The target was the Septum formation-related domain-containing protein from Bacteria.

Target sequence: MRVRTLTTVTAVAATALLLAACGQGETRDESGEIVTGGDTDVFSIAVGDCFNDVDSDQITELPTVPCAEAHDNEVYAEYTFTEDEYPGDDVVQTRAQEECLAVWEEFVGVAYESSALEVFPITPTEGSWNDGNDRLVSCAIWDPAGQVTGSLAGAAR

Starting minibinder sequence: QEILVNRGGEGGYIKPMREILKELAPTNKEEVLKVIEEFLKTPKSEAERHKYEVLKKKAESFLAQ

Folding the sequences together gives this model.
Amino acid sequence: MRVRTLTTVTAVAATALLLAACGQGETRDESGEIVTGGDTDVFSIAVGDCFNDVDSDQITELPTVPCAEAHDNEVYAEYTFTEDEYPGDDVVQTRAQEECLAVWEEFVGVAYESSALEVFPITPTEGSWNDGNDRLVSCAIWDPAGQVTGSLAGAAR
Amino acid sequence: QEILVNRGGEGGYIKPMREILKELAPTNKEEVLKVIEEFLKTPKSEAERHKYEVLKKKAESFLAQ
């Protein structure tokens, strides 16, 4: 009886997995927390999301995972530019780093210069600014020593 | 022609540094500093120079611990 029931559930799950291969996006609960990872639109990334590295200089999607799973990066903060005109790559990249680091100690629990962890700003580009009205910096944190599970909030390292 | 709308990651100059930090930072902090100083000899932009100066200060702080 249990073997037949297990086989039936497995067959349904396998069928669902095959159909789900056509839709690879993340799922979120009512609070917005990622429950099932997937390819998440880079404009939909939020504070508290965890994701793995991509091999691209230009980002359209990020492979998100629940933060309880091993991940490369966690979004810990955001900053929004208020300028109307694109201020140029140098200004955007420099200010993004400065603003992400301005809240580092509050998040991690030690100063950036004393931390073993690193920052990864995801920024507007000229294209996303002008064509997508993008003003958002997403501040990610990562560990050079390897993937982590859980949040790095208060990690004090 | 469709306009591709994407967000910027680290750009070309930071991605090589991420790979170096993953390789060296856990076990060889002095070598990390030497690599940062080499990158600082030919920064491609003011933003790149700024990012490496920030990273240099951190690497120096770690060596002082």

The structures and effects described here are computational predictions, and none has been tested by experiment.

## Round 1: K58R

The predicted affinity for K58R was severely compromised. In the binder's third helix, K58 had rested against target Y112 and E113, hydrogen-bonded to the backbone of S115 and L117, and formed a salt bridge with E118. With arginine, no reliable bound arrangement emerged. Since the charge was preserved, the site probably suited lysine's compact ammonium group better than a broad guanidinium. The starting design remained the current lead.

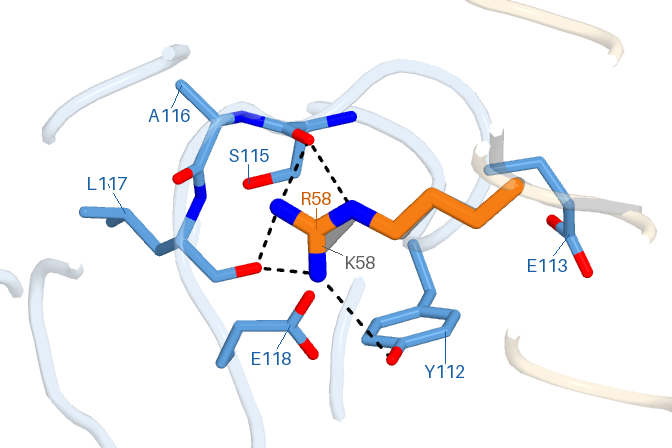
K58R, with the old side chain in gray, the new one in orange, and target Y112, E113, S115, L117 and E118 in blue. The close-ups each come from a single predicted structure, whose polar contacts are dashed; some don't hold up in repeat predictions, and the text doesn't count them.

## Round 2: R18Q

The R18Q mutant was expected to bind less avidly than the current lead. From the binder's first helix, R18 had formed a salt bridge with target D53, hydrogen-bonded to N73 and lain against F120 and W142. Glutamine retained only W142 and a hydrogen bond to D53. Binder K22 also lost its contacts with target D53 and W142, so weaker charge pairing around that aspartate was a likely cause. R18 stayed.

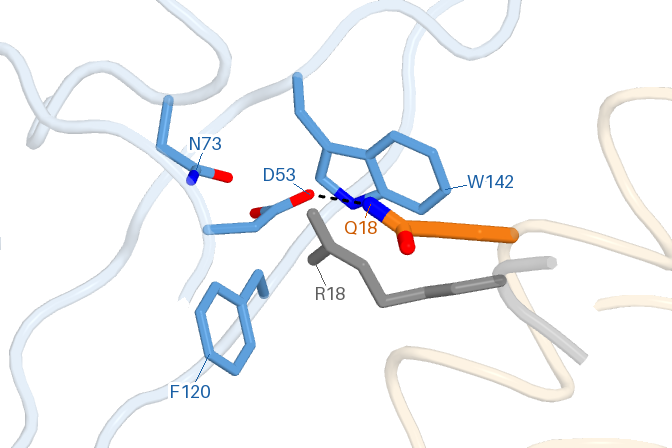
R18Q beside target D53, N73, F120 and W142.

## Round 3: K51Y

The K51Y substitution greatly enhanced predicted affinity and gave a new current lead. Lysine at this third-helix position had packed against target Q97, whereas tyrosine only grazed it. The contacts did not explain so large a gain.

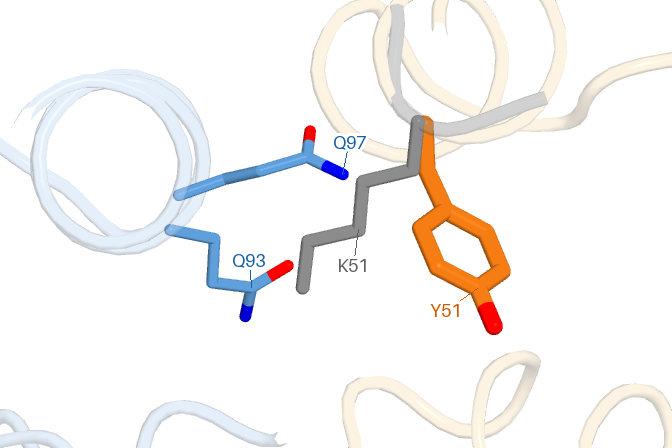
K51Y near target Q93 and Q97.

## Round 4: L21H

Computed affinity for L21H fell sharply, and the substitution was dropped. In the first helix, leucine had sat against target E118 and W142. Histidine kept those neighbors and reached P144, while binder V5 lost touch with target F43, and binder P26 with target A145. A rigid, polar imidazole may have been a poor replacement for an aliphatic side chain beside the tryptophan.

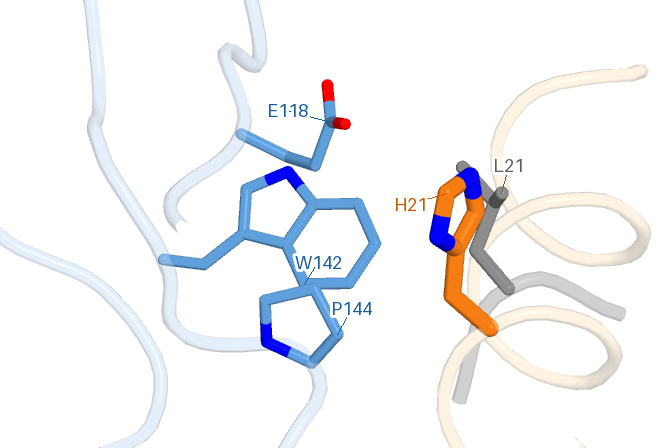
L21H with target E118, W142 and P144.

## Round 5: K15V

The K15V mutant was predicted to bind about as well as the current lead and was not adopted. K15, in the first helix, had donated a hydrogen bond to the backbone of target D55. The short valine made no persistent contact, suggesting that this bond had contributed little.

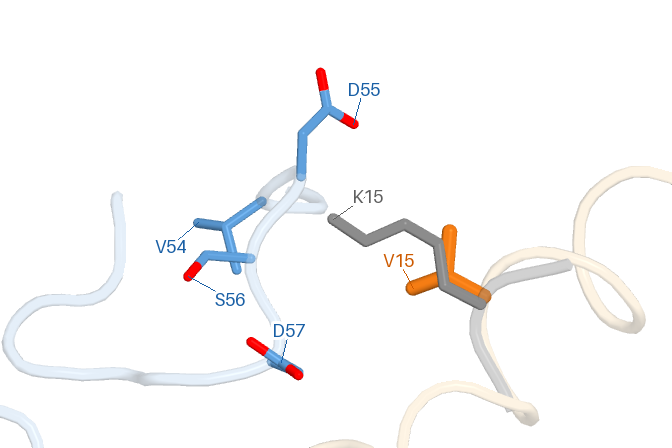
K15V beside the target loop from V54 to D57.

## Round 6: F62L

The F62L substitution enhanced modelled affinity and was carried forward with K51Y. Near the end of the third helix, phenylalanine had covered target S114, S115 and A116. Leucine touched only S114, but binder K57 gained a salt bridge with target E113. Removing the bulky ring may have let the helix settle more comfortably against this largely polar stretch.

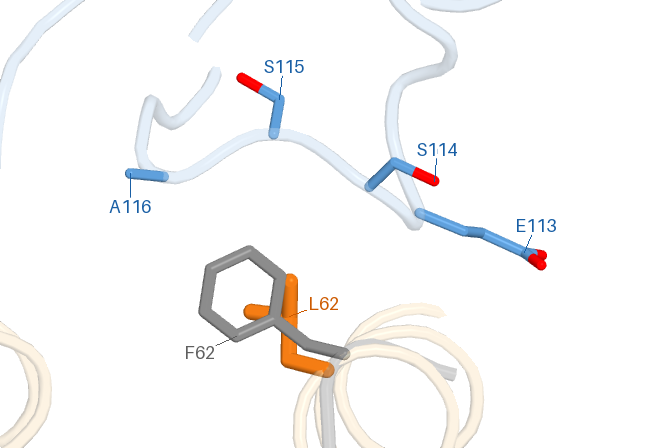
F62L with target E113, S114, S115 and A116.

## Round 7: R7S

Predicted affinity for R7S was essentially unaltered, so the current lead stood. From the binder's N-terminal loop, R7 had packed among target V42, F43, I122 and L136, formed a salt bridge with D134, and made hydrogen bonds that included a backbone pairing with I59.

With serine the binder shifted, and position 7 paired with the backbone of target D57 and touched F120. Binder I3 gained target F43 and S128, while binder N6 lost target Q58 and T125. The new arrangement apparently compensated for arginine's extensive network.

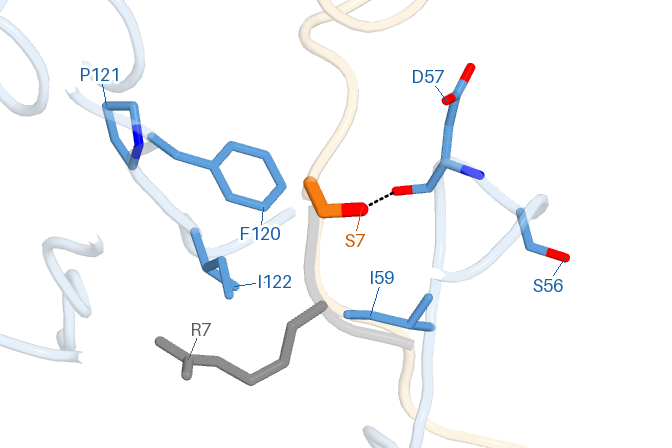
R7S, with the old binder overlaid on the new pose, near target D57, I59, F120 and I122.

## Round 8: L62Q

The L62Q mutant was expected to bind much as the current lead did, and leucine stayed. Glutamine replaced packing against target S114 with hydrogen bonds to the backbone of E113 and S115, while binder S61 lost its hold on target E113. This looked like an even trade, implying that position 62 did not need to be hydrophobic.

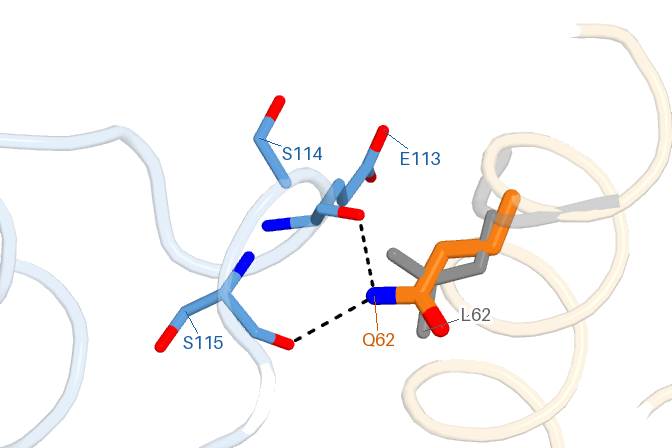
L62Q alongside target E113, S114 and S115.

## Round 9: H50Q

The H50Q substitution was neutral with respect to predicted affinity and was not kept. Histidine in the third helix had leaned on target T94 and E98. Glutamine retained T94 and hydrogen-bonded to Q97, so either polar side chain seemed to suit this face of the target helix.

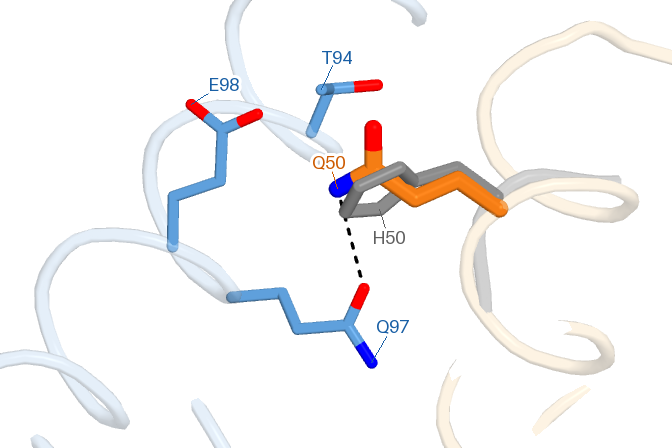
H50Q facing target T94, Q97 and E98.

## Round 10: R18K

Modelled affinity for R18K was about the same, and the current lead retained arginine. Lysine gave up target F120 but preserved the D53 salt bridge, the N73 hydrogen bond and the packing against W142. Set beside R18Q, this suggested that a positive charge reaching D53 and N73 mattered more than contact with F120.

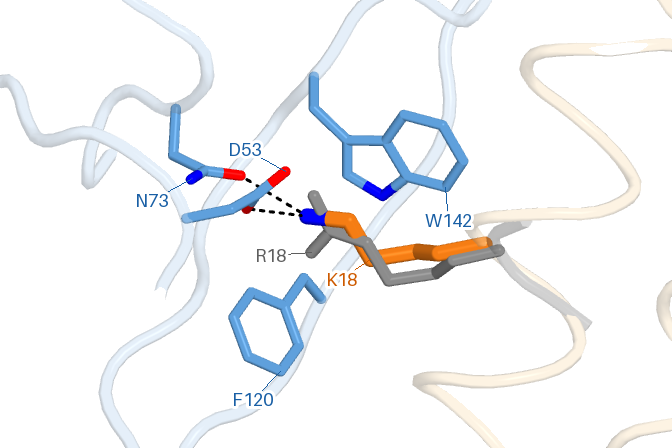
R18K among target D53, N73, F120 and W142.

## Round 11: V5I

The V5I mutant was predicted to bind about as avidly as the current lead and was set aside. Valine in the N-terminal loop had touched target G127 and S128, whereas isoleucine lay against I59. Binder N6 also lost its backbone hydrogen bond to target T125. The loop appeared to accommodate the extra methyl group by changing partners, without net benefit.

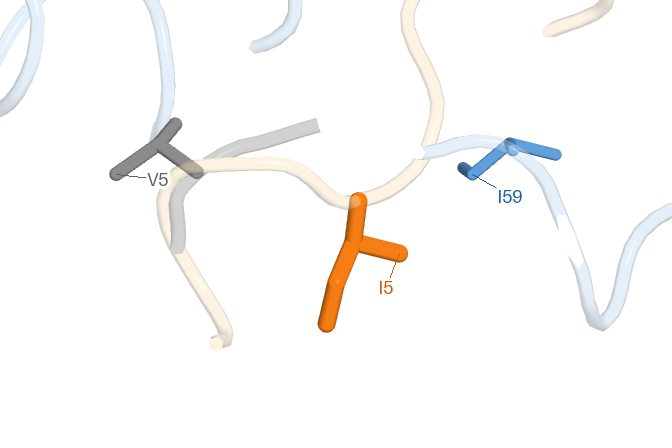
V5I near target I59, with the old binder overlaid on the new pose.

## Round 12: E2A

The E2A substitution had no appreciable effect on computed affinity and was not carried forward. Neither side chain made lasting contact with the target from this spot near the binder's N-terminus, which probably explained why removing the charge mattered so little.

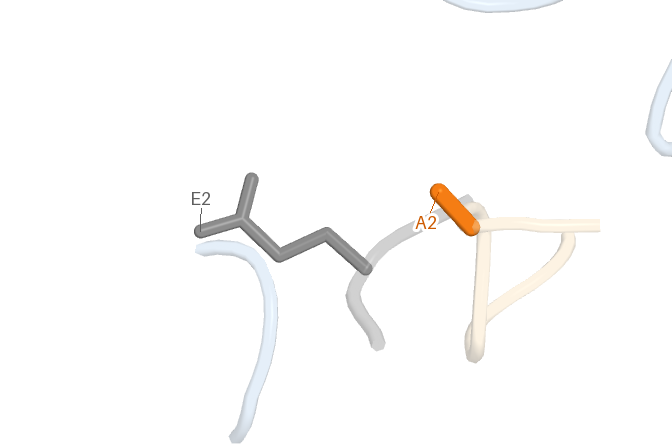
E2A, with the old binder overlaid on the new pose and no target residue close enough to show.

## Round 13: V54M

Predicted affinity for V54M was effectively unchanged, and valine stayed. This third-helix residue had rested on target Q97 and Y112. The longer methionine also reached L101, and binder A47, H50 and Y51 gained hydrogen bonds to target Q97 or E98. The cost of ordering a flexible side chain may have offset these additions.

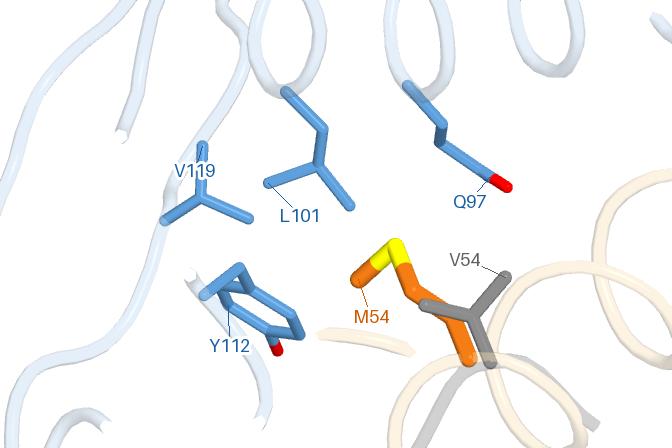
V54M with target Q97, L101, Y112 and V119.

## Round 14: R7I

The R7I mutant was expected to bind more avidly than the current lead, and replaced it. The binder shifted, giving up arginine's salt bridge with target D134 and moving the backbone pairing of position 7 from target I59 to D57. Isoleucine nestled among target F51, D57, I59, F120 and I122, while binder I3 gained target F43, S128 and G132.

Serine had produced a similar rearrangement without a predicted gain. The difference plausibly lay in the larger isoleucine filling more of this mostly nonpolar site.

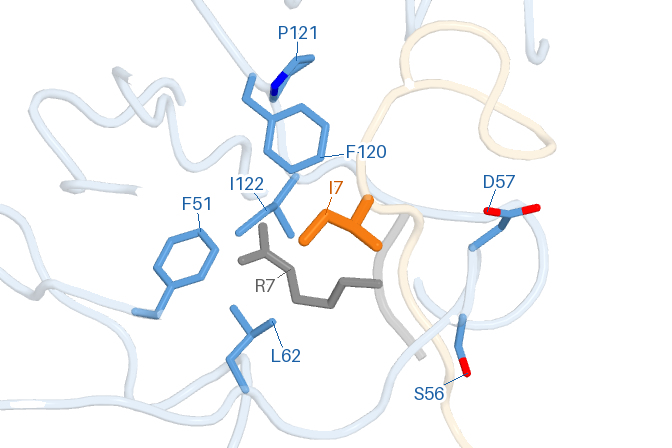
R7I, with the old binder overlaid on the new pose, among target F51, D57, F120 and I122.

## Round 15: K15L

The K15L substitution was neutral for predicted affinity and was not adopted. In the shifted pose, K15 had hydrogen-bonded to the backbone of target V54, D55 and S56, formed a salt bridge with D57 and touched F120. Leucine simply packed against D57 and F120. As with K15V, lysine's polar contacts seemed dispensable, perhaps because water could satisfy the same groups.

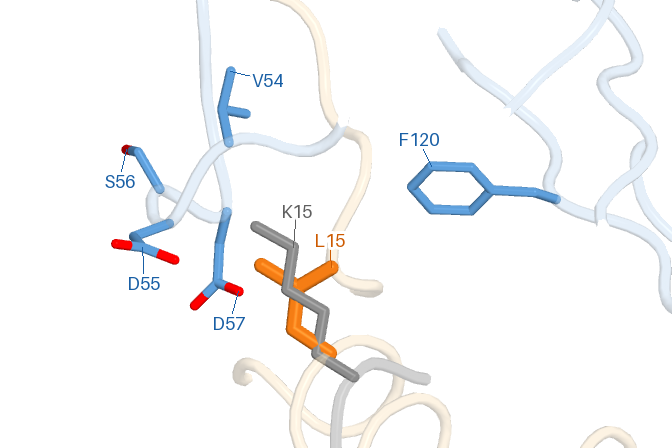
K15L beside target V54, D55, S56, D57 and F120.

## Round 16: I3L

Computed affinity for I3L stayed level, leaving the current lead in place. Leucine in the N-terminal loop preserved isoleucine's contacts with target F43, S128 and G132 and added D131. This patch appeared indifferent to where the aliphatic side chain branched.

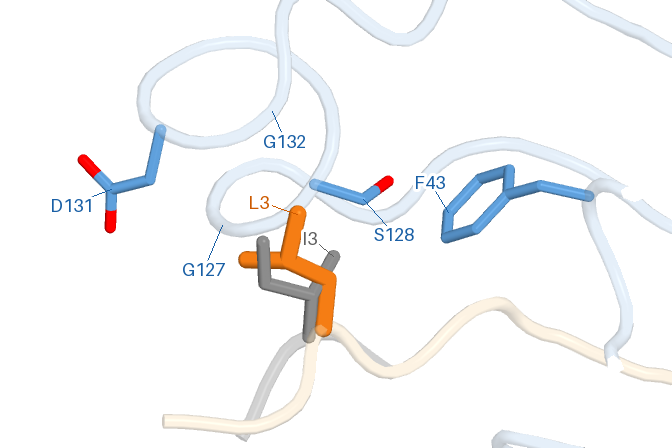
I3L against target F43, S128, D131 and G132.

## Round 17: Q65H

The Q65H mutant was modelled as binding much like the current lead and was not retained. The binder's C-terminal glutamine had hydrogen-bonded to target S114, while histidine found no stable partner. A bond from a presumably mobile chain end was probably worth little.

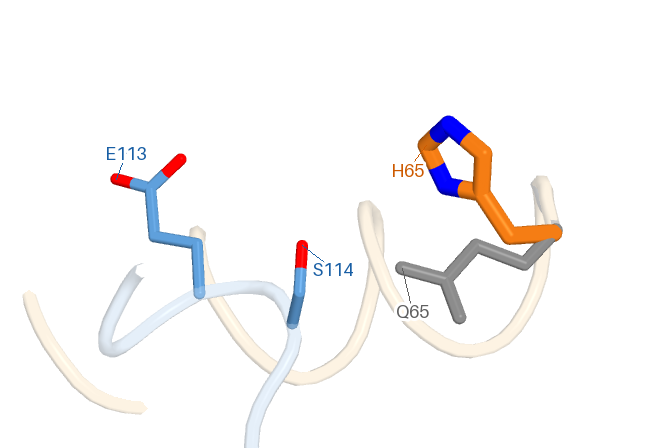
Q65H near target E113 and S114.

## Round 18: I7Q

The I7Q substitution left predicted affinity about where it was, and isoleucine stayed. Glutamine lost target F51 and I122, but kept the D57 backbone pairing and the packing against D57, I59 and F120. It also took over hydrogen bonds to the backbone of target V54 and S56 from binder K15. Hydrophobicity alone therefore did not seem to govern position 7, where polar bonds could apparently replace some packing.

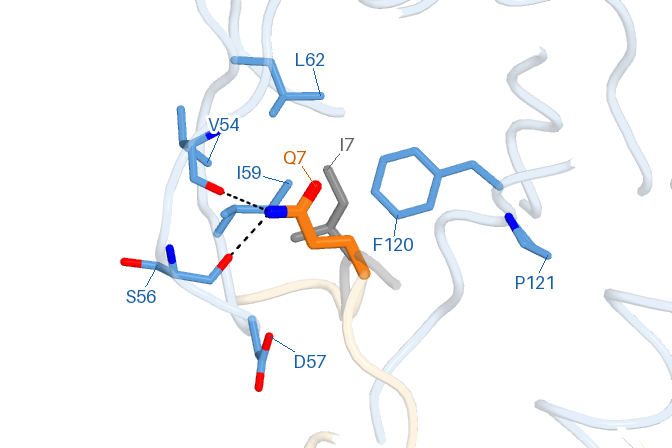
I7Q with target V54, S56, D57, I59 and F120.

## Round 19: A47G

Expected affinity for A47G was largely unaltered, and alanine was kept. Early in the third helix, A47 had packed against target D90 and Q93 and hydrogen-bonded to D90 through its backbone. Glycine retained only that bond, suggesting that the methyl group added little.

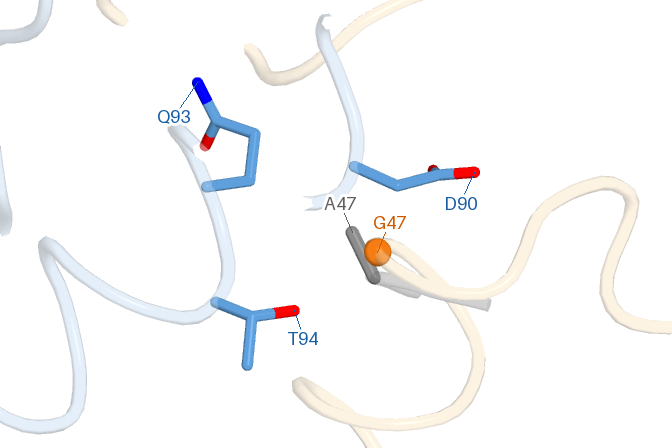
A47G near target D90, Q93 and T94.

## The resulting design

The best design combined K51Y, F62L and R7I, and was predicted to bind far better than the starting design.

Final sequence: QEILVNIGGEGGYIKPMREILKELAPTNKEEVLKVIEEFLKTPKSEAERHYYEVLKKKAESLLAQ

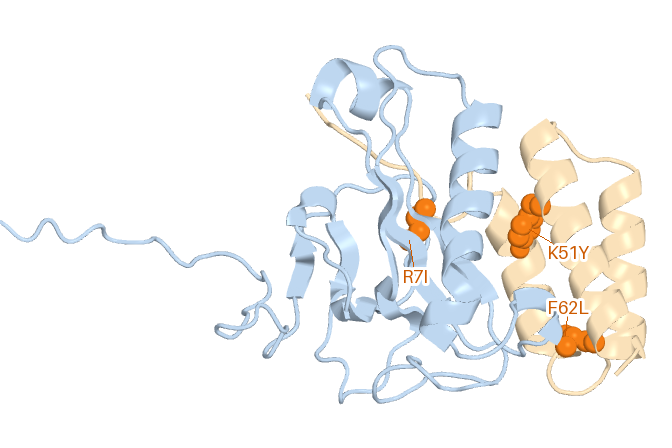
The final complex, with the target in pale blue, the binder in pale orange, and the side chains changed by R7I, K51Y and F62L as orange spheres.

## What the predictions favored

The predictions favored lysine at binder position 58, directed at target E118 and the neighboring backbone, and tyrosine at 51, although its contacts did not reveal why. In the first helix, they favored leucine at 21 against target W142 and a positive side chain at 18, either arginine or lysine, facing target D53 and N73.

At binder position 7, they favored a medium-sized residue, isoleucine or glutamine, that paired with the backbone of target D57 and reached I59 and F120. At binder position 62, leucine or glutamine suited the surface around target S114. Binder positions 2, 3, 5, 15, 47, 50, 54 and 65 tolerated the substitutions tried, and extra contacts there brought no clear predicted gain.

The choices to avoid, on these predictions, were arginine at 58, histidine at 21, loss of the positive charge at 18, and a return to lysine at 51, phenylalanine at 62 or arginine at 7.